# Mutating an antibody against a STAS domain protein

The target is a STAS domain-containing protein from Pseudomonadota.

Target sequence: MAIKITEQSDTLTHISIADEMTIYTVLEQKNELLAQLKPGQQLQLDLSAVPEIDSAGMQLLIHLKKKAKQLDNEFSLTNHSQTVVEVIGLFNLTSFFGDPIVITADRSAS

Starting antibody Fv, with VH and VL each numbered sequentially: VH: EVQLVESGGGLVQPGGSLRLSCAASGFIFGLYEMHWVRQAPGKGLEWVASILHEIGYISYADSVKGRFTISADTSKNTAYLQMNSLRAEDTAVYYCARANVFFRPSGSYYALDYWGQGTLVTVSS VL: DIQMTQSPSSLSASVGDRVTITCRASQSISNLGVAWYQQKPGKAPKLLIYSNTRLYSGVPSRFSGSRSGTDFTLTISSLQPEDFATYYCQQGDLDLPSTFGQGTKVELK

Backbone model:
Amino acid sequence: MAIKITEQSDTLTHISIADEMTIYTVLEQKNELLAQLKPGQQLQLDLSAVPEIDSAGMQLLIHLKKKAKQLDNEFSLTNHSQTVVEVIGLFNLTSFFGDPIVITADRSAS
Amino acid sequence: EVQLVESGGGLVQPGGSLRLSCAASGFIFGLYEMHWVRQAPGKGLEWVASILHEIGYISYADSVKGRFTISADTSKNTAYLQMNSLRAEDTAVYYCARANVFFRPSGSYYALDYWGQGTLVTVSS
Amino acid sequence: DIQMTQSPSSLSASVGDRVTITCRASQSISNLGVAWYQQKPGKAPKLLIYSNTRLYSGVPSRFSGSRSGTDFTLTISSLQPEDFATYYCQQGDLDLPSTFGQGTKVELK
């Protein structure tokens, strides 16, 4: 199983990845994650347990963020492993992905 | 589809200069390290230089330091190798290659997962 | 710099043979990442193995890589006609200048 859905509602899907994000894994991960980008909803990724990421893994995260924008899906990263934090910083992508957010069950409209 | 296309090779006299280009497509250029690897006729592979432009990592083999300069233009998805003070021993097919970089806390490493077709540089009187 | 000494420089083998190629690093670095490449005449190299043991996508499972100390090994479990080529190891530590082994030519016996 390339991903683990840890919370799912009509407006939010939260996913944890506890595997490497590399050229070895990204094809299956891409397919599964794209299936979870639902128009007008929210997708959150928890990367706190990702022990290794490579150029292909970073490319997948950028593709997901861009595809989510096309679908009006609010895509965000909720946590990072130390490795992922460092790599995002090295590429100056912190503002592109935004700050990690705390998962909430609140579905109220504003 | 990932593609790397080298150009700029040719015949040049000793002491001359040449600039090689590697036009890249099919991937996010700035996320990958770009490499030049050369192969003299009938010989093995020799790594020449690398650049990870977004981070500012540049490295050279001792045999080319001070004579060759690697650079990149991310707006054109192109890496360059400026070769000055060329010598007969620089005669080779020059490949550009894309490095998939594995970022790990214990130390990062790479592997060259896509290669261009090569461009021949001949340094001869 | 780390030198990679590859052996043998050439070998002759028959289809179906088990082939083993060794690359020795000049220094013991625990996190050294070695890649293996195949090159056929007139063509660019292609990646077979990365991170010492990991099989690159699309590469047949008869190829495998291993490490013991400073020795890195590429094995072809049952040689096929398309496997006659030259093989190179490379150390790819991001913090060190890269080096290739001298190459091993695998020829039909």
């Amino acid at each position: 199983m390339a991903i683990k859905i840890t919370e799912q509602s009509d407006t939010l899907t939260h996913i944890s990845i506890a595997d490497e994000m590399t050229i070895y894994t990204v094809l299956e991960q891409k397919n599964e994650l794209l299936a979870q980008l639902k128009p007008g909803q929210q997708l959150q990724l928890d990367l706190s347990a990702v022990p290794e990421i490579d150029s292909a893994g970073m490319q997948l995260l950028i593709h997901l963020k861009k595809k989510a924008k096309q679908l009006d899906n609010e895509f965000s990263l909720t946590n990072h492993s130390q490795t992922v934090v460092e790599v995002i910083g090295l590429f100056n992508l912190t503002s592109f992905f935004g700050d990690p957010i705390v998962i909430t069950a609140d579905r109220s409209a504003s | 589809e990932v593609q790397l296309v080298e150009s700029g090779g040719g015949l040049v006299q000793p002491g001359g200069s040449l600039r090689l280009s590697c036009a890249a497509s099919g991937f996010i250029f700035g996320l990958y390290e770009m490499h030049w690897v050369r192969q003299a006729p009938g010989k093995g592979l020799e790594w020449v230089a690398s650049i990870l432009h977004e981070i500012g990592y540049i490295s050279y083999a001792d045999s080319v330091k001070g004579r060759f300069t690697i650079s990149a233009d991310t707006s054109k998805n192109t890496a360059y190798l400026q070769m000055n003070s060329l010598r007969a021993e620089d005669t080779a097919v020059y490949y550009c290659a894309r490095a998939n970089v594995f970022f790990r806390p214990s130390g990062s490493y790479y592997a060259l997962d896509y290669w261009g077709q090569g461009t021949l540089v001949t340094v001869s009187s | 710099d780390i030198q990679m000494t590859q052996s043998p420089s050439s070998l002759s083998a028959s289809v179906g043979d088990r082939v083993t190629i060794t690359c020795r690093a000049s220094q013991s670095i625990s996190n050294l990442g070695v890649a293996w490449y195949q090159q056929k005449p007139g063509k660019a190299p292609k990646l077979l193995i990365y991170s010492n043991t990991r099989l690159y996508s699309g590469v047949p499972s008869r190829f495998s890589g291993s490490r013991s100390g400073t020795d890195f090994t590429l094995t072809i479990s049952s040689l096929q006609p398309e496997d006659f080529a030259t093989y190179y190891c490379q150390q790819g530590d991001l913090d060190l200048p890269s080096t290739f082994g001298q190459g091993t030519k695998v020829e039909l016996k």

All structures and binding outcomes here are computed predictions, not measurements.

## Trial 1

What happens with VH F102->W and R104->H, where F102 rests on target T22, I23 and D54, and R104 on target E52?

Predicted binding is greatly reduced, so the starting design remains the reference, the best design so far. The variant has no reliable pose, leaving no contacts to explain the loss.

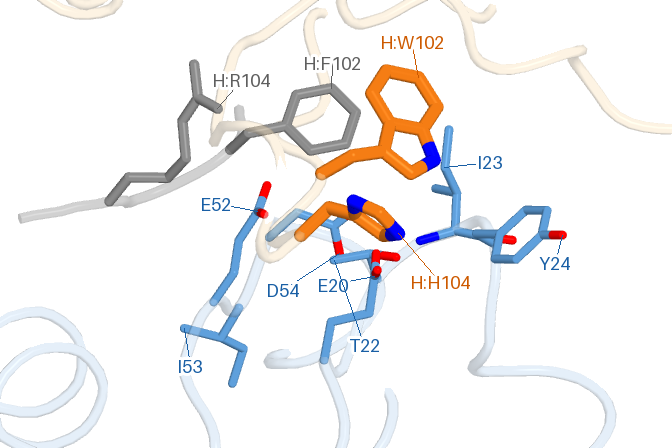
VH F102->W and R104->H overlaid on the reference pose near target T22, E52 and D54, with old side chains gray, new ones orange and target residues blue. Dashes in these pictures mark polar contacts in a single prediction; the text goes by what most predictions agree on, which may be fewer bonds.

## Trial 2

VH F27 grazes target Q59, while VH F103 contacts target D54, V87 and F91 and shares a backbone hydrogen bond with target I53. How do F27->Y and F103->P fare?

Predicted affinity is much lower, and no dependable pose emerges. Proline lacks a backbone NH and may disrupt the pairing with I53, though neither mutation is tested alone.

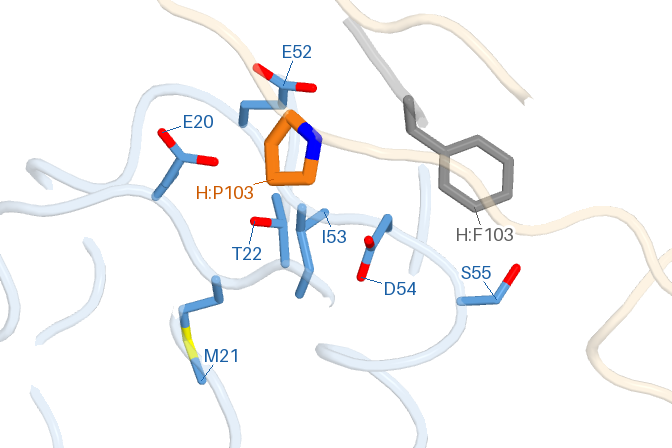
VH F103->P overlaid on the reference pose near target E52, I53 and D54.

## Trial 3

What about VH F103->I at that same site, with VL Y56->I replacing a ring that lies against target I23?

Predicted binding is sharply reduced. VH I103 keeps the backbone bond and touches target V87 and L90, but loses D54 and F91. VL I56 only brushes target I23. The smaller side chains probably cover these hydrophobic surfaces less well.

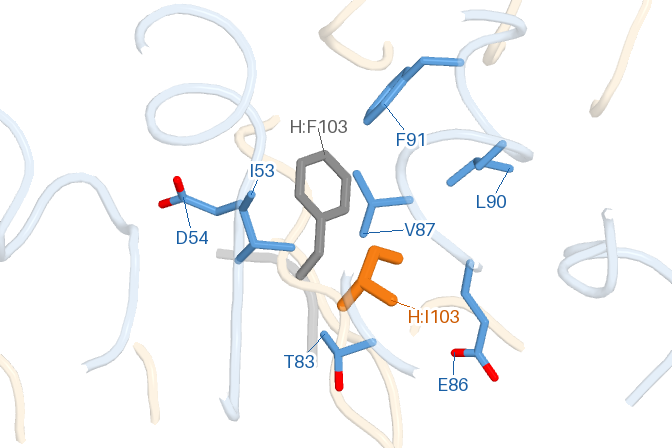
VH F103->I beside target I53, V87, L90 and F91.

## Trial 4

VH E54 lies against target F91, and VL D93 has no lasting target contact. What do VH E54->G and VL D93->L do?

Predicted affinity is higher, and both mutations enter the reference. G54 just skims target L90 and F91, while L93 makes no stable contact. Removing a charge from beside a hydrophobic patch may help, but the VL mutation could also contribute.

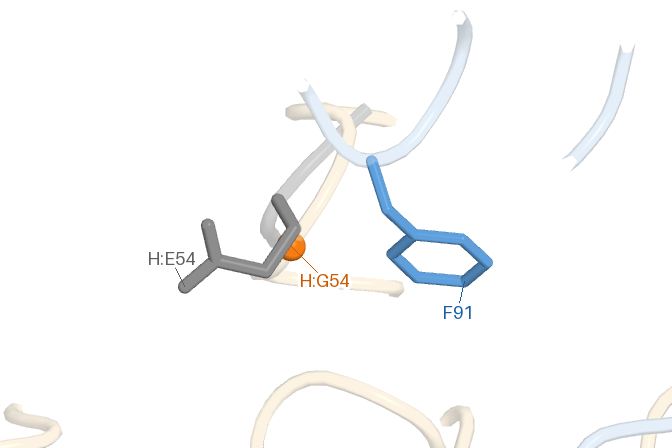
VH E54->G beside target F91.

## Trial 5

What if VH G54->R replaces that lightly touching glycine, and VL L93->D restores the noncontacting aspartate?

Predicted binding is reduced, so the reference stands. VH R54 contacts target F91 and hydrogen-bonds to its backbone. These gains do not explain the decline, which might reflect a charge beside the hydrophobic patch or the aspartate's return.

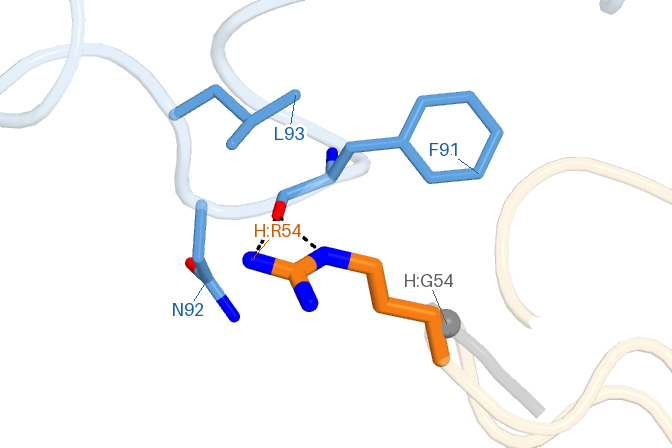
VH G54->R near target F91, N92 and L93.

## Trial 6

Neither VH Y57 nor VH S108 consistently touches the target. What comes of Y57->H and S108->A?

Predicted binding is improved, and both are carried forward. The new residues also lack steady contacts, but VH Y109 gains a hydrogen bond to target E52, while VH F103 loses contact with target D54. The benefit may be indirect, through loop shape.

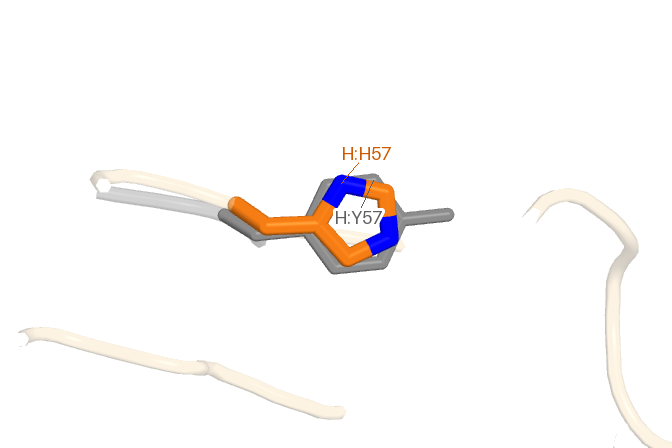
VH Y57->H, with no target residue close enough to show.

## Trial 7

VH L31 nestles against target M58, Q59, I62 and F91, and both it and VH V101 hydrogen-bond through their backbones to target S55. How do L31->R and V101->I perform?

Predicted affinity is far lower, with no trustworthy pose. Arginine plausibly suits this largely hydrophobic site poorly, though the bulkier isoleucine could also disturb the backbone bonds.

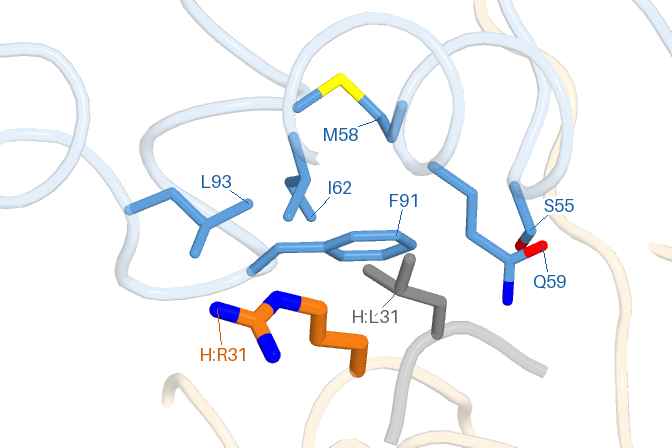
VH L31->R among target M58, Q59, I62 and F91.

## Trial 8

What follows from VH E33->A and VL I29->L, at positions without stable target contacts?

Predicted binding is essentially unchanged, and neither is kept. Neither new residue engages the target, although VH F103 picks up target L90. These positions seem to tolerate the swaps because they lie outside the contact surface.

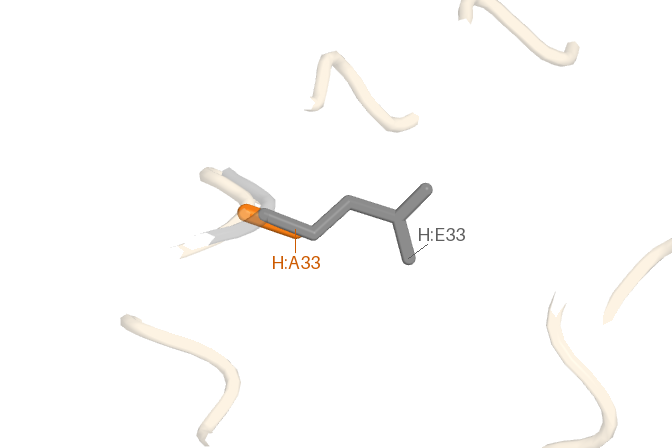
VH E33->A, with no target residue near enough to draw.

## Trial 9

VH I55 covers target L90 and F91, and VH Y109 hydrogen-bonds to target E52. What is the effect of I55->K and Y109->F?

The result is much lower predicted affinity. K55 retains only L90, and F109, lacking the hydroxyl, loses its bond. VL Y56 also leaves target I23. Charge at the hydrophobic patch and the missing polar bond may both matter.

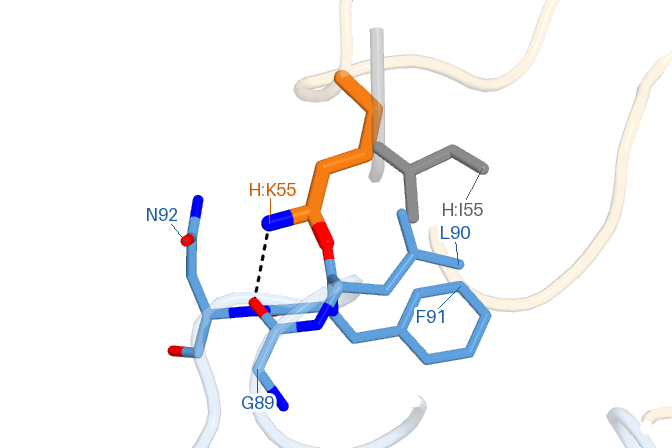
VH I55->K near target L90 and F91.

## Trial 10

VH G30 only grazes target F91, as VH A99 does target S55. Where do G30->L and A99->G lead?

Predicted affinity stays about the same, and the reference is retained. L30 now presses against F91, while G99 still only skims S55. The added contact may be worth little, or a more flexible glycine may offset it.

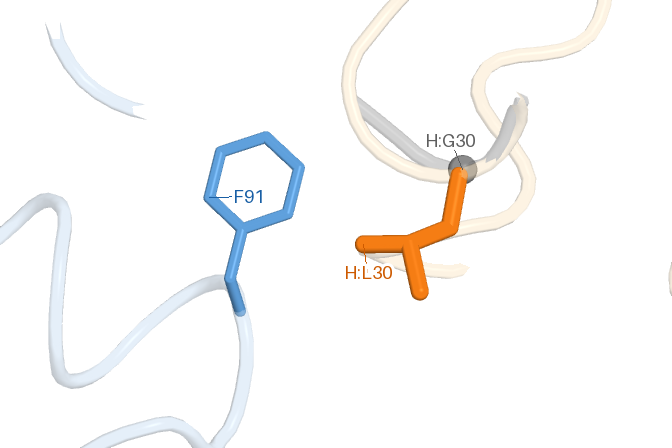
VH G30->L beside target F91.

## Trial 11

In the reference, VH L52 touches target F91, and VH I55 touches target L90 and F91. What do L52->P and I55->M bring?

Predicted binding is strongly reduced. Neither new residue holds a target contact, and VH Y32 loses a hydrogen bond to target Q59. Proline may reshape CDR-H2 and pull both positions away, but its role is not isolated.

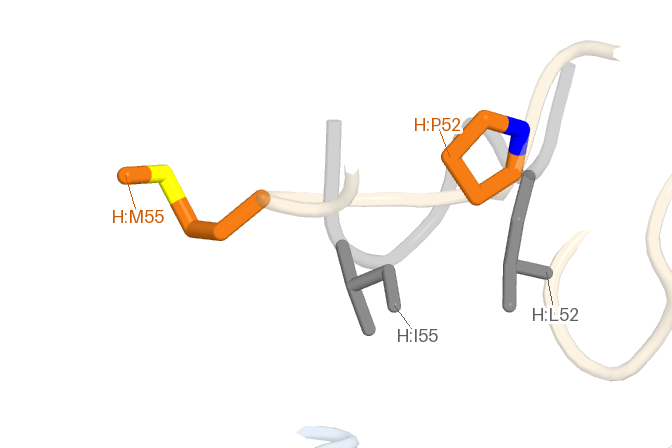
VH L52->P and I55->M, with the old binder overlaid on the new pose and no target residue close enough to show.

## Trial 12

VH F102 sits on target T22, I23 and D54, and VH R104 now forms a salt bridge with target E52. How does F102->W fare alongside R104->N?

Predicted binding is about unchanged, so neither is adopted. W102 keeps those contacts, adds E52 and hydrogen-bonds to D54. N104 hydrogen-bonds to E52. These bonds may compensate for the lost salt bridge. Tryptophan can evidently fit, which casts suspicion on histidine in trial 1, although the reference has since changed.

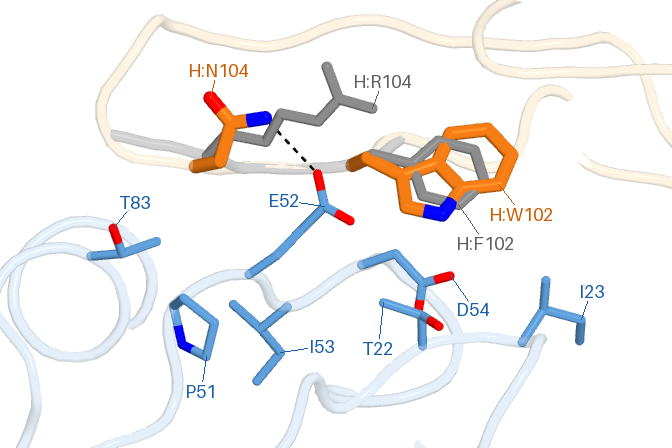
VH F102->W and R104->N near target T22, I23, E52 and D54.

## Trial 13

VH V101 pairs backbones with target S55, and VH F103 does so with target I53 while touching I53, V87 and F91. What happens with V101->T and F103->T?

Predicted affinity ends up far lower. Both backbone pairings survive, but T103 touches target T83 and V87 without reaching F91. VH I55 also loses F91. Backbone bonds alone seem insufficient, and a small polar residue probably cannot replace the phenyl ring.

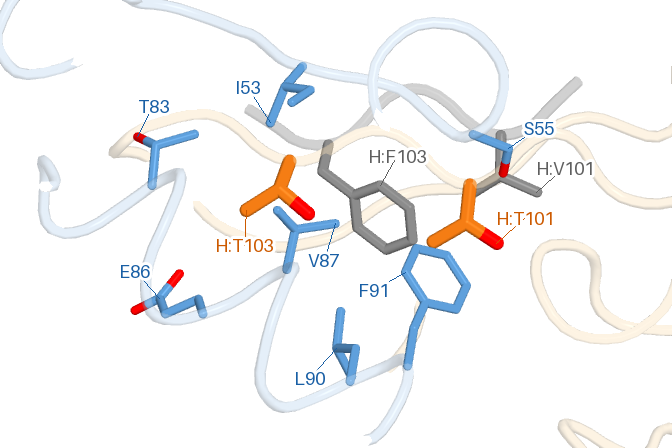
VH V101->T and F103->T near target I53, S55, V87 and F91.

## Trial 14

VH Y32 contacts target S55 and hydrogen-bonds to target Q59, while VH G54 skims target L90 and F91. What results from Y32->R and G54->N?

Predicted binding is heavily reduced. Without a credible pose the cause is uncertain: losing the tyrosine's fit, losing glycine's backbone freedom, or both could be responsible.

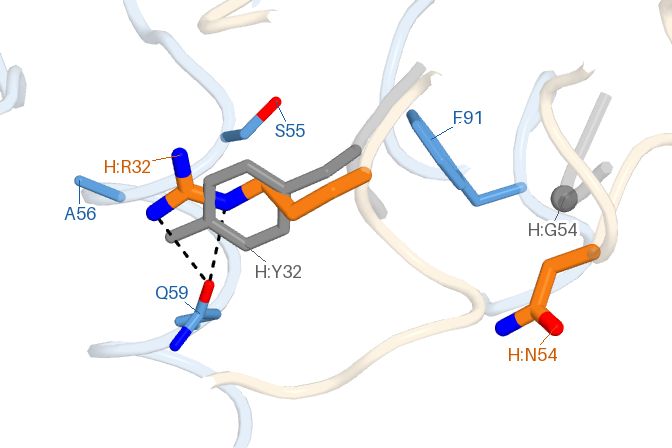
VH Y32->R and G54->N near target S55, Q59 and F91.

## Trial 15

VH F102 meets target T22, I23 and D54, while VL R54 forms a salt bridge with target E20 and touches target Y24. How do VH F102->M and VL R54->H compare?

Predicted affinity is lower. M102 trades I23 for target E52, H54 has no steady contact, and VL Y50 also loses I23. Histidine, shorter and mostly neutral, probably cannot sustain the salt bridge, and methionine may cover I23 less well than a ring.

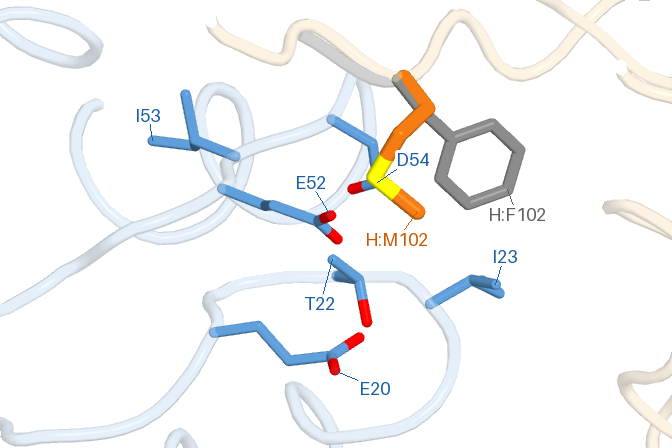
VH F102->M near target T22, I23, E52 and D54.

## Trial 16

What do VH F102->Y and R104->M do, replacing the ring on target T22, I23 and D54 and the salt-bridge partner of target E52?

They leave predicted binding much reduced. Y102 keeps only D54, and M104 touches E52 without a polar bond. VH Y32 loses target Q59, although VL R54 gains a salt bridge to E52. The added hydroxyl may displace the ring, and methionine offers the carboxylate little.

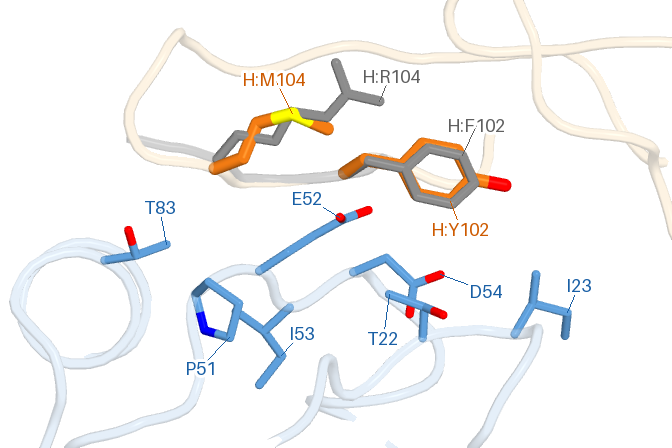
VH F102->Y and R104->M near target T22, I23, E52 and D54.

## Trial 17

VH F102 lies on target T22, I23 and D54, and VH F103 on target I53, V87 and F91. What follows from F102->E and F103->H?

Predicted affinity is far lower. E102 touches only D54 and sits near the negative charges of target E20 and E52. H103 keeps its backbone bond to I53 but packs only against V87. Charge repulsion and lost hydrophobic contact likely combine.

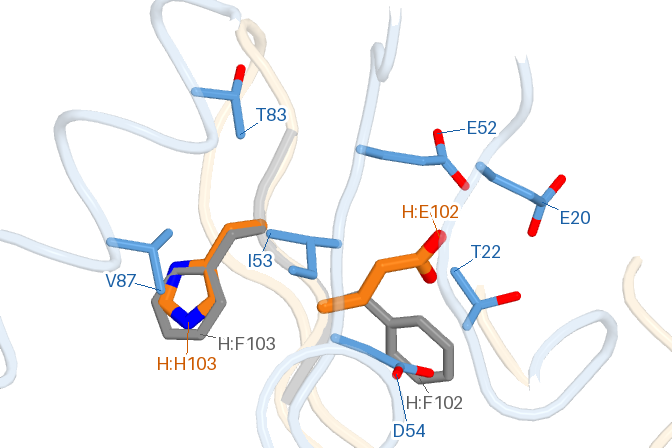
VH F102->E and F103->H near target E20, E52, D54 and V87.

## What does this target want from a binder?

The best design comes from trial 6. It carries VH E54->G, Y57->H and S108->A with VL D93->L, and has a confidently modelled interface and much higher predicted affinity than the start.

Final sequence: VH: EVQLVESGGGLVQPGGSLRLSCAASGFIFGLYEMHWVRQAPGKGLEWVASILHGIGHISYADSVKGRFTISADTSKNTAYLQMNSLRAEDTAVYYCARANVFFRPSGAYYALDYWGQGTLVTVSS VL: DIQMTQSPSSLSASVGDRVTITCRASQSISNLGVAWYQQKPGKAPKLLIYSNTRLYSGVPSRFSGSRSGTDFTLTISSLQPEDFATYYCQQGLLDLPSTFGQGTKVELK

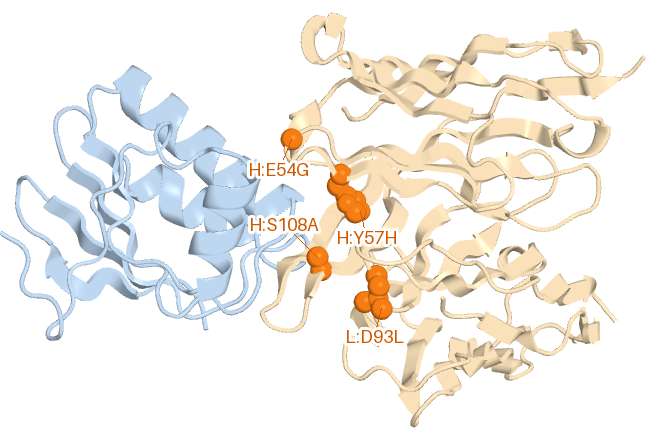
The whole final complex, with the target pale blue, the binder pale orange and side chains that differ from the start as orange spheres.

The predictions favor a CDR-H3 whose backbone pairs with target S55 and I53 through VH V101 and F103. Phenylalanine appears best at VH 103, reaching target V87 and F91, while VH 102 accepts phenylalanine or, alongside N104, tryptophan. Aliphatic VH L31, L52 and I55 surround target F91.

Around this core, the favored designs keep VH Y32 on target Q59 and give the target's acids polar partners: VL R54 for E20, VH N100 for D54, and VH R104 and Y109 for E52. The rings of VL Y50 and Y56 cover target I23.

The predictions disfavor charges near the hydrophobic patch, an acid at VH 102, smaller residues at VH 103, and proline at VH 52 or 103. The predicted gains come from peripheral mutations that spare the core residues. Because mutations come in pairs, each single-position preference remains an inference.